The binder covers a patch of a DUF952 domain-containing protein from Streptomyces where loops, helices and strands meet, and where aromatic side chains lie among arginines and glutamates. It is a 65-residue minibinder that faces this surface with its first helix, its third helix and the loop leading into the third. All structures and outcomes here are computed predictions, with no laboratory measurement of binding behind them.

Target sequence: MPEPTPTPDPSLTPTPDPTTPILHLTERVLWDEARARGVYEMSTRGRTLQEEGFVHCSTAAQLPATAATFYADLDDLVVLVIDPALLGVPVRYEAARPGGEEFPHVYGPIPVAAVVEARAWPQA

Starting binder sequence: SKLEKFFISLKYQKIIDSYLKKGDIKGTEKWLNILEDLLEKYDFDDISYRSFGVLQRKFEELKAQ

In silico complex, binder last:
């Protein structure tokens, strides 16, 4: 299959390597609550997994824009580094609008065991 | 700001979720139309557009019951 330079067809977008981490920016209090329960069930700020149907996630390159857009007024943020091989639920790279930037979406609860690192944002 | 628009869209999303949970088709439709008009008139964040799509699909499912 030739590799086009323009926006690829989502049906041809490669599935993420199971060893490539997926990142999720969240509030520390939400991560602490998830650690107590064993699963993380939020999505973007103010919406749950149940409401949205998936957890909005990011690549490393996408985090600065996500933080600036949705979390500019908050301190004490945490980046969850997620091993997709440990998830047990589908990951899809999807855009909000046709031709838009694709973000990883996790279609189900994220087990705490799948979070291989939780680090401060911005990183100290 | 984009954050202020995000919170405006989020407020409407929560209203729509409330009507969806009640199974109130007329209330759901009213507030979806209001949010759609805002999203068409102004430049919101991408997540607001995606969440609107999720709510629209839930509304179609409610109507199909």
């Amino acid at each position: 299959m030739p590799e086009p330079t323009p926006t690829p067809d989502p049906s041809l977008t490669p599935t993420p390597d199971p060893t490539t981490p997926i990142l999720h920016l969240t509030e520390r209090v939400l991560w602490d609550e998830a650690r107590a329960r064993g699963v993380y069930e939020m999505s973007t700020r103010g919406r749950t997994l149940q409401e949205e149907g998936f957890v909005h996630c990011s690549t490393a390159a996408q985090l600065p824009a996500t933080a600036a857009t949705f979390y500019a007024d908050l301190d004490d943020l945490v980046v969850l580094v997620i091993d997709p091989a440990l998830l047990g639920v589908p990951v899809r790279y999807e855009a909000a609008r046709p031709g838009g930037e694709e973000f990883p979406h996790v279609y189900g609860p994220i087990p705490v065991a799948a979070v291989v690192e939780a680090r401060a944002w911005p990183q100290a | 700001s984009k954050l202020e628009k995000f919170f405006i869209s989020l407020k409407y999303q929560k209203i729509i979720d409330s009507y969806l949970k009640k199974g109130d088709i007329k209330g759901t439709e009213k507030w979806l139309n209001i949010l759609e008009d805002l999203l068409e008139k102004y430049d919101f964040d991408d997540i607001s557009y995606r969440s609107f799509g999720v709510l629209q699909r839930k509304f179609e499912e409610l109507k199909a019951q």

## Step 1: position 6

Leucine in place of Phe6, in the binder's first helix, ranks far lower than the starting design. The phenylalanine lies against target Arg45 and Phe70, and a smaller, branched side chain may be a poor substitute for its flat ring. The variant has no reliable modelled pose, so its contacts are unknown.

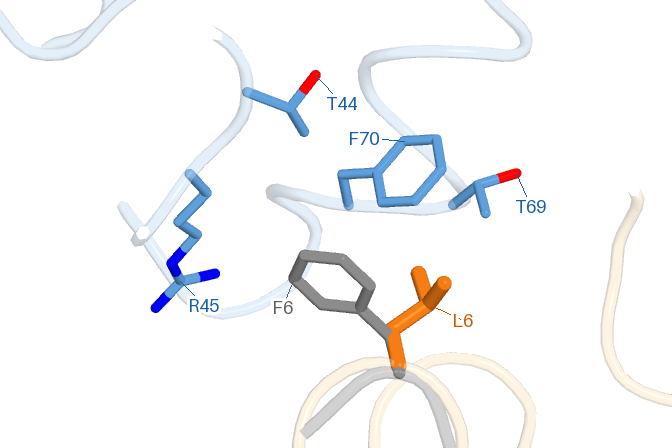
Leucine (orange) in place of binder Phe6 (gray), overlaid on the earlier pose, with target Thr44, Arg45, Thr69 and Phe70 in blue. Throughout, dashed lines are the polar contacts of just the one model drawn; only those that persist from model to model count as bonds in the text.

## Step 2: positions 7 and 46

With methionine in place of Phe7 and histidine in place of Asp46, the binder is predicted to bind more tightly, and both changes are kept. In the first helix, Met7 only grazes target Arg45, where the phenylalanine rested. In the third, position 46 trades contact with target Ala96 and a salt bridge to Arg97 for packing against target Phe70 and Phe103. A ring among aromatic neighbours is a plausible benefit, but neither change is tested alone.

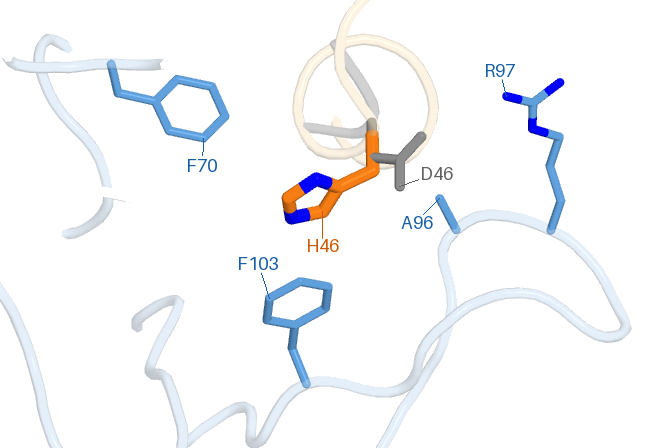
Histidine in place of binder Asp46, with target Phe70, Ala96, Arg97 and Phe103.

## Step 3: position 47

Lysine in place of Ile47 ranks far below the best design so far. The isoleucine, in the third helix, nestles against target Thr44, His56 and Phe70. Burying a charge there is probably costly, though the variant cannot be placed with confidence.

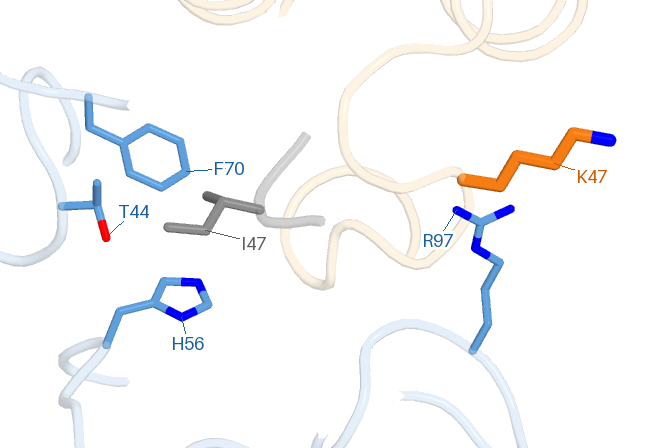
Lysine in place of binder Ile47, overlaid on the earlier pose, with target Thr44, His56, Phe70 and Arg97.

## Step 4: position 46

Isoleucine in place of His46 is predicted to bind more weakly, so histidine stays. The isoleucine still meets target Phe103 but loses Phe70, and binder Arg50 no longer rests on target His105. The histidine ring seems better shaped to reach both phenylalanines.

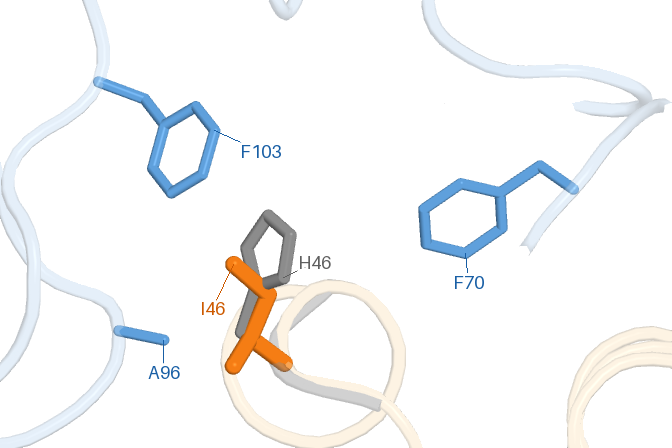
Isoleucine in place of binder His46, with target Phe70, Ala96 and Phe103.

## Step 5: position 10

The design with histidine in place of Leu10 ranks far lower. From the first helix, leucine covers Gly46 and Arg47 in a target loop, whereas histidine reaches only Arg47. Glycine leaves its backbone exposed, and a nonpolar leucine may fit against it better than a polar ring does.

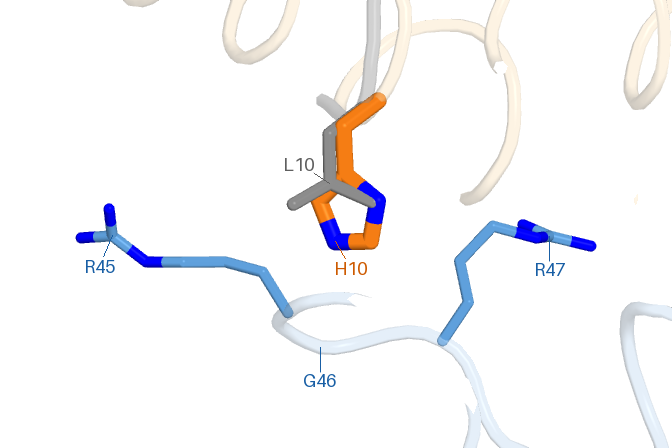
Histidine in place of binder Leu10, with target Arg45, Gly46 and Arg47.

## Step 6: positions 2 and 45

Alanine in place of Lys2, together with glycine in place of Asp45, gives much weaker predicted binding. Binder Lys2, in the first helix, touches target Thr69, and binder Asp45, in the loop, touches target Phe70. Both changes remove side-chain surface, and glycine may loosen the loop, but there is no dependable pose and either could be responsible.

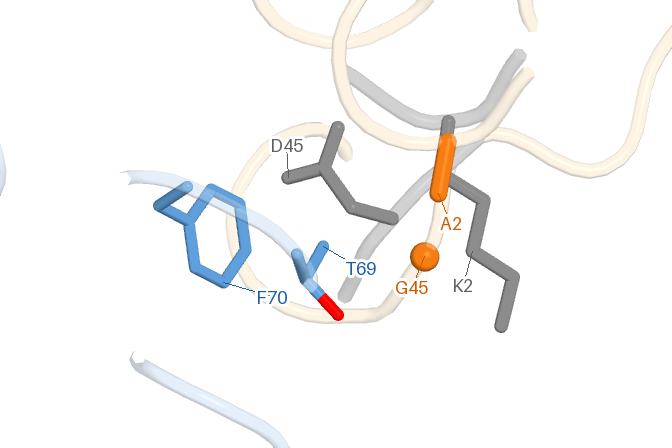
Alanine in place of binder Lys2 and glycine in place of binder Asp45, with target Thr69 and Phe70.

## Step 7: positions 7 and 14

Tyrosine in place of Met7 and serine in place of Lys14, both in the first helix, send the design far down the ranking. Met7 hardly reaches target Arg45, while Lys14 hydrogen-bonds to the backbone of target Gly46 and forms a salt bridge with target Glu51. Short, neutral serine is unlikely to replace those links, although tyrosine's bulk could also matter. No trustworthy pose emerges to show which.

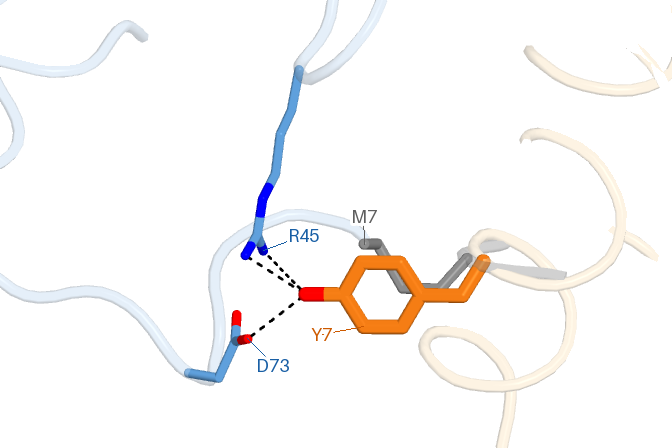
Tyrosine in place of binder Met7, with target Arg45 and Asp73.

## Step 8: positions 45 and 58

With glutamate in place of Asp45 and leucine in place of Lys58, the binder is predicted to bind much more weakly. The glutamate keeps target Phe70 and adds Thr69, and binder Phe6 gains contact with target Thr44. In the third helix, however, leucine loses the lysine's hydrogen bonds to the backbone of target Gln50 and Glu51 and finds no lasting partner. That loss, the longer loop side chain, or both may carry the cost.

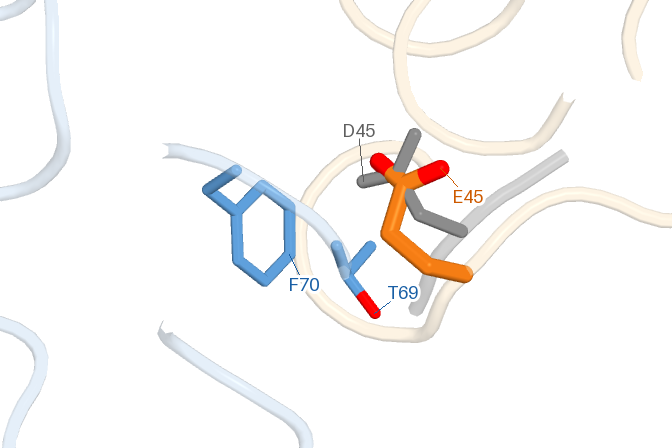
Glutamate in place of binder Asp45, with target Thr69 and Phe70.

## Step 9: position 6

Tyrosine in place of Phe6 ranks higher and joins Met7 and His46 in the best design so far. The ring still lies against target Arg45 and Phe70, and the residue now hydrogen-bonds to the backbone of that arginine. Taken with the leucine result, this suggests that the site favors an aromatic ring and rewards a hydroxyl at its tip.

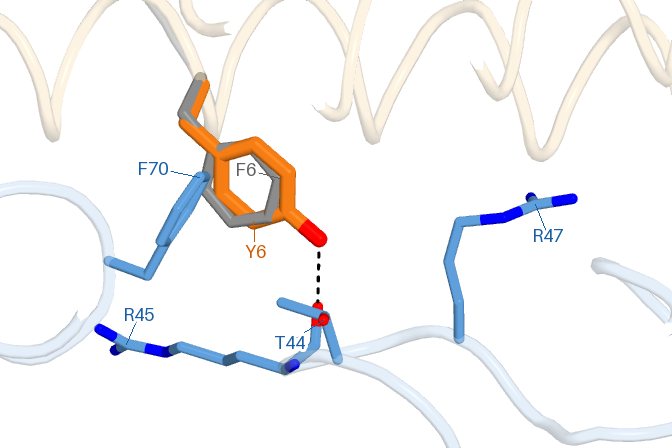
Tyrosine in place of binder Phe6, with target Thr44, Arg45, Arg47 and Phe70.

## Step 10: position 51

Predicted binding weakens with tyrosine in place of Ser51. This third-helix serine hydrogen-bonds to target Glu52, whereas tyrosine spreads over target Arg47, Glu51 and Glu52 and bonds to the Glu51 backbone. Binder Tyr6 and His46 gain hydrogen bonds to target Arg47 and His56, respectively, but that arginine loses its salt bridge with binder Asp17 and its packing with binder Gln13. The large ring may disturb an arrangement worth more than the added contacts.

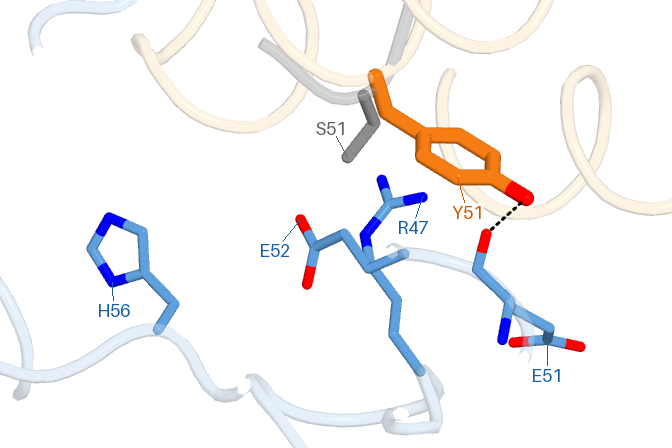
Tyrosine in place of binder Ser51, with target Arg47, Glu51, Glu52 and His56.

## Step 11: position 13

Arginine in place of Gln13, in the first helix, ranks lower. Glutamine leans on target Arg47 and hydrogen-bonds to it. The new arginine forms a salt bridge with target Glu52 but brings its positive charge close to target Arg47, and the repulsion probably outweighs the gain.

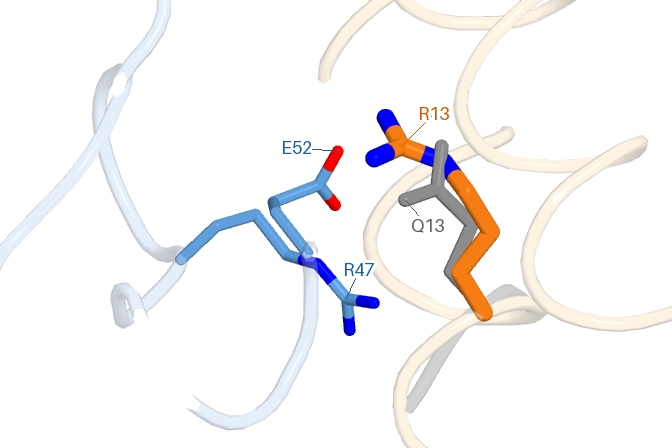
Arginine in place of binder Gln13, with target Arg47 and Glu52.

## Step 12: positions 45 and 55

A variant with isoleucine in place of Asp45 and valine in place of Leu55 ranks far lower. Binder Ile45 still meets target Phe70, while Val55, in the third helix, loses a faint contact with target Arg47. That arginine also loses its packing with binder Gln13 and its salt bridge with binder Asp17. Binder His46 leaves target Phe70 for Ala96 and Arg97, and binder Met7 settles against target Arg45. This broad rearrangement may explain the drop, but it cannot be assigned to either change.

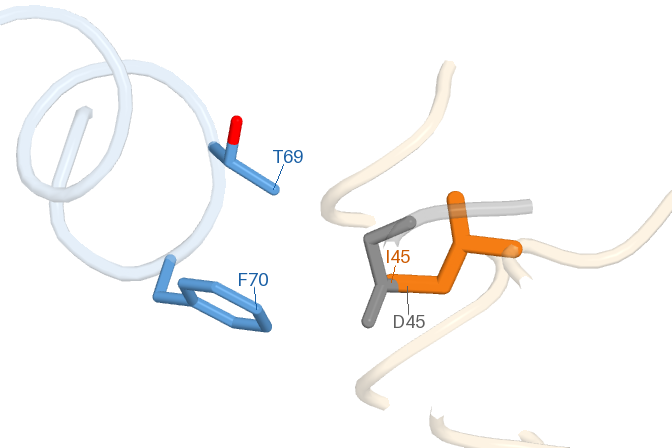
Isoleucine in place of binder Asp45, with target Thr69 and Phe70.

## Step 13: position 50

Aspartate in place of Arg50, in the third helix, is predicted to bind more tightly and is carried forward. It gives up a salt bridge with target Glu94 and a hydrogen bond to target Tyr107. It keeps contact with target Phe54, His56 and Ala96, and hydrogen-bonds to target His105, against which the arginine only packed. Elsewhere, binder Asp43 gains a salt bridge with target Arg97, and binder Gln13 stops packing against target Arg47. A short hydrogen-bond acceptor may suit this histidine-lined site better than a long cation.

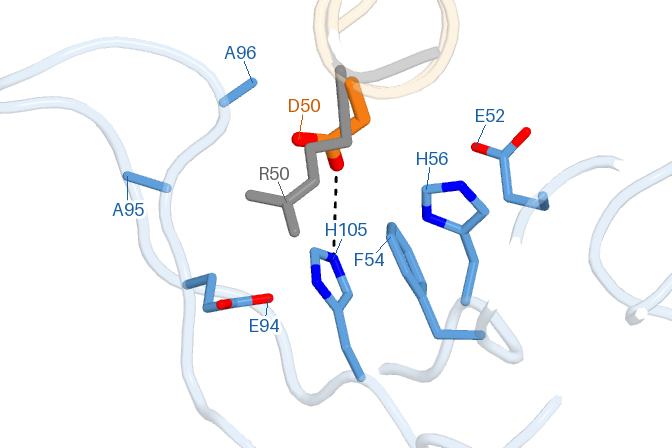
Aspartate in place of binder Arg50, with target Glu52, Phe54, His56, Glu94, Ala95, Ala96 and His105.

## Step 14: position 45

Phenylalanine in place of Asp45 falls far below the best design so far. The loop residue's contact moves from target Phe70 to Thr69, and binder Asp43 loses its salt bridge with target Arg97. This single change shows that position 45 matters in its own right, perhaps because aspartate helps shape the loop at the start of the third helix.

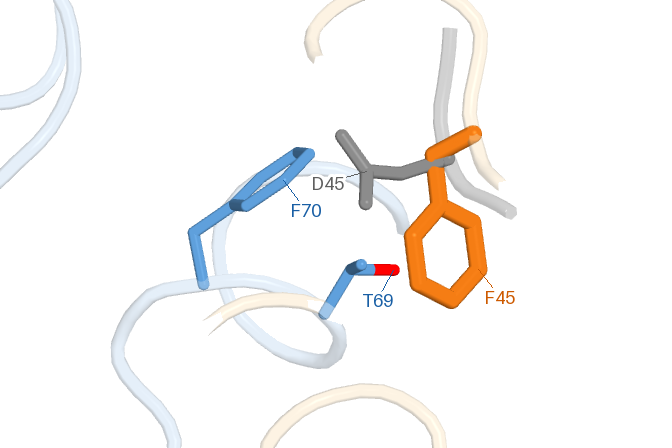
Phenylalanine in place of binder Asp45, with target Thr69 and Phe70.

## Step 15: position 47

With serine in place of Ile47, the binder is expected to bind more weakly. Serine hydrogen-bonds to target Thr44 and still touches Phe70, but loses His56. Binder Gln13 and Asp45 gain packing with target Arg47 and Thr69, respectively, while the salt bridge from binder Asp43 to target Arg97 disappears. As with lysine, a polar group seems a poor exchange for nonpolar bulk.

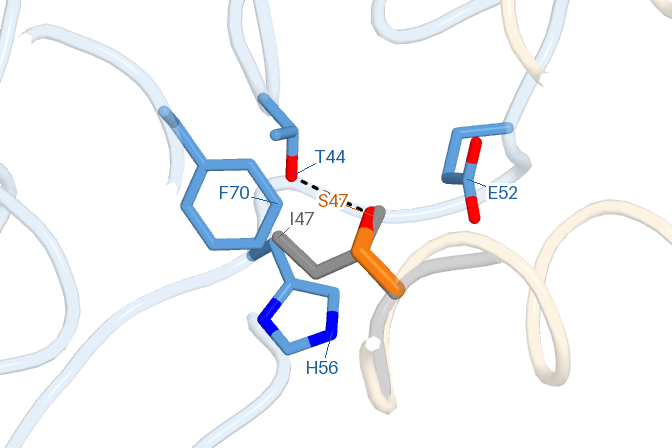
Serine in place of binder Ile47, with target Thr44, Glu52, His56 and Phe70.

## Step 16: position 13

Arginine in place of Gln13, now in a binder carrying Asp50, ranks lower. The hydrogen bond to target Arg47 gives way to neighbouring positive charges, this time with no compensating salt bridge. Binder Lys14 also loses its links to target Gly46 and Glu51. Repulsion is again a likely cause.

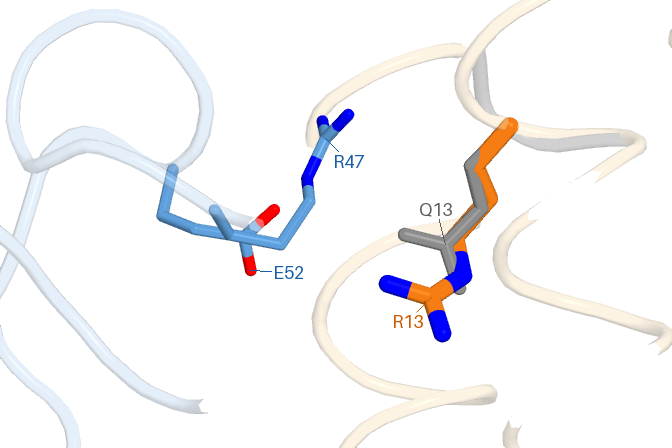
Arginine in place of binder Gln13, with target Arg47 and Glu52.

## Step 17: position 43

Glutamine in place of Asp43 leaves the ranking essentially unchanged and is not kept. The loop aspartate forms a salt bridge with target Arg97, whereas glutamine makes no persistent contact. The bridge therefore appears to add little, and its gain or loss is unlikely to explain the earlier outcomes.

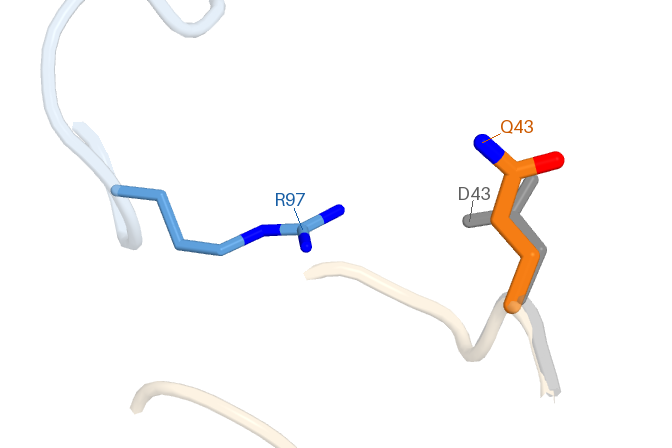
Glutamine in place of binder Asp43, with target Arg97.

## The resulting design

The best design overall comes from step 13 and ranks far higher than the start, with a confidently predicted interface. It has tyrosine in place of Phe6, methionine in place of Phe7, histidine in place of Asp46 and aspartate in place of Arg50.

Final binder sequence: SKLEKYMISLKYQKIIDSYLKKGDIKGTEKWLNILEDLLEKYDFDHISYDSFGVLQRKFEELKAQ

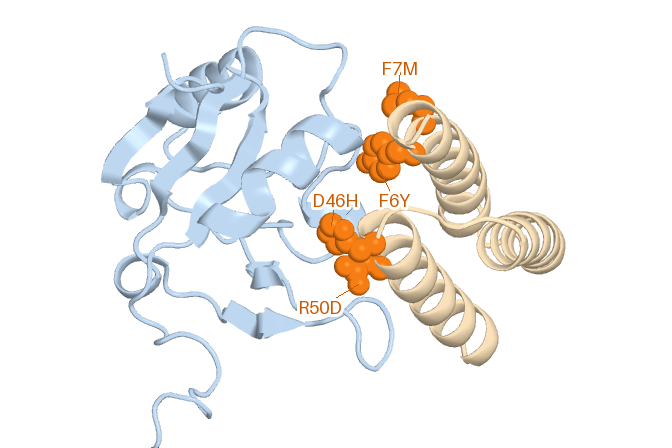
The whole final complex, with the target in pale blue, the binder in pale orange and the side chains that differ from the start as orange spheres.

## What this target wants

The predictions favor a binder that surrounds target Phe70 with rings and nonpolar surface. That means tyrosine at binder position 6, also bonding to the backbone of target Arg45; histidine at 46, also reaching target Phe103; and isoleucine at 47, against target Thr44 and His56. At binder position 50, an aspartate that bonds to target His105 ranks above arginine.

Along target Gly46 to Glu52, they favor keeping the binder's nonpolar Leu10, neutral Gln13 and small Ser51. Binder Lys14, Asp17 and Lys58 supply polar links there, though none is tested alone. Binder Asp45 is best retained, since every variant replacing it ranks far lower, although only phenylalanine is tried by itself. Binder position 43 tolerates losing its charge.

The changes to avoid, on these predictions, are removing the ring at binder position 6, putting a charged or small polar residue at 47, histidine at 10 or a bulky ring at 45 or 51, and placing a positive charge at 13 beside target Arg47.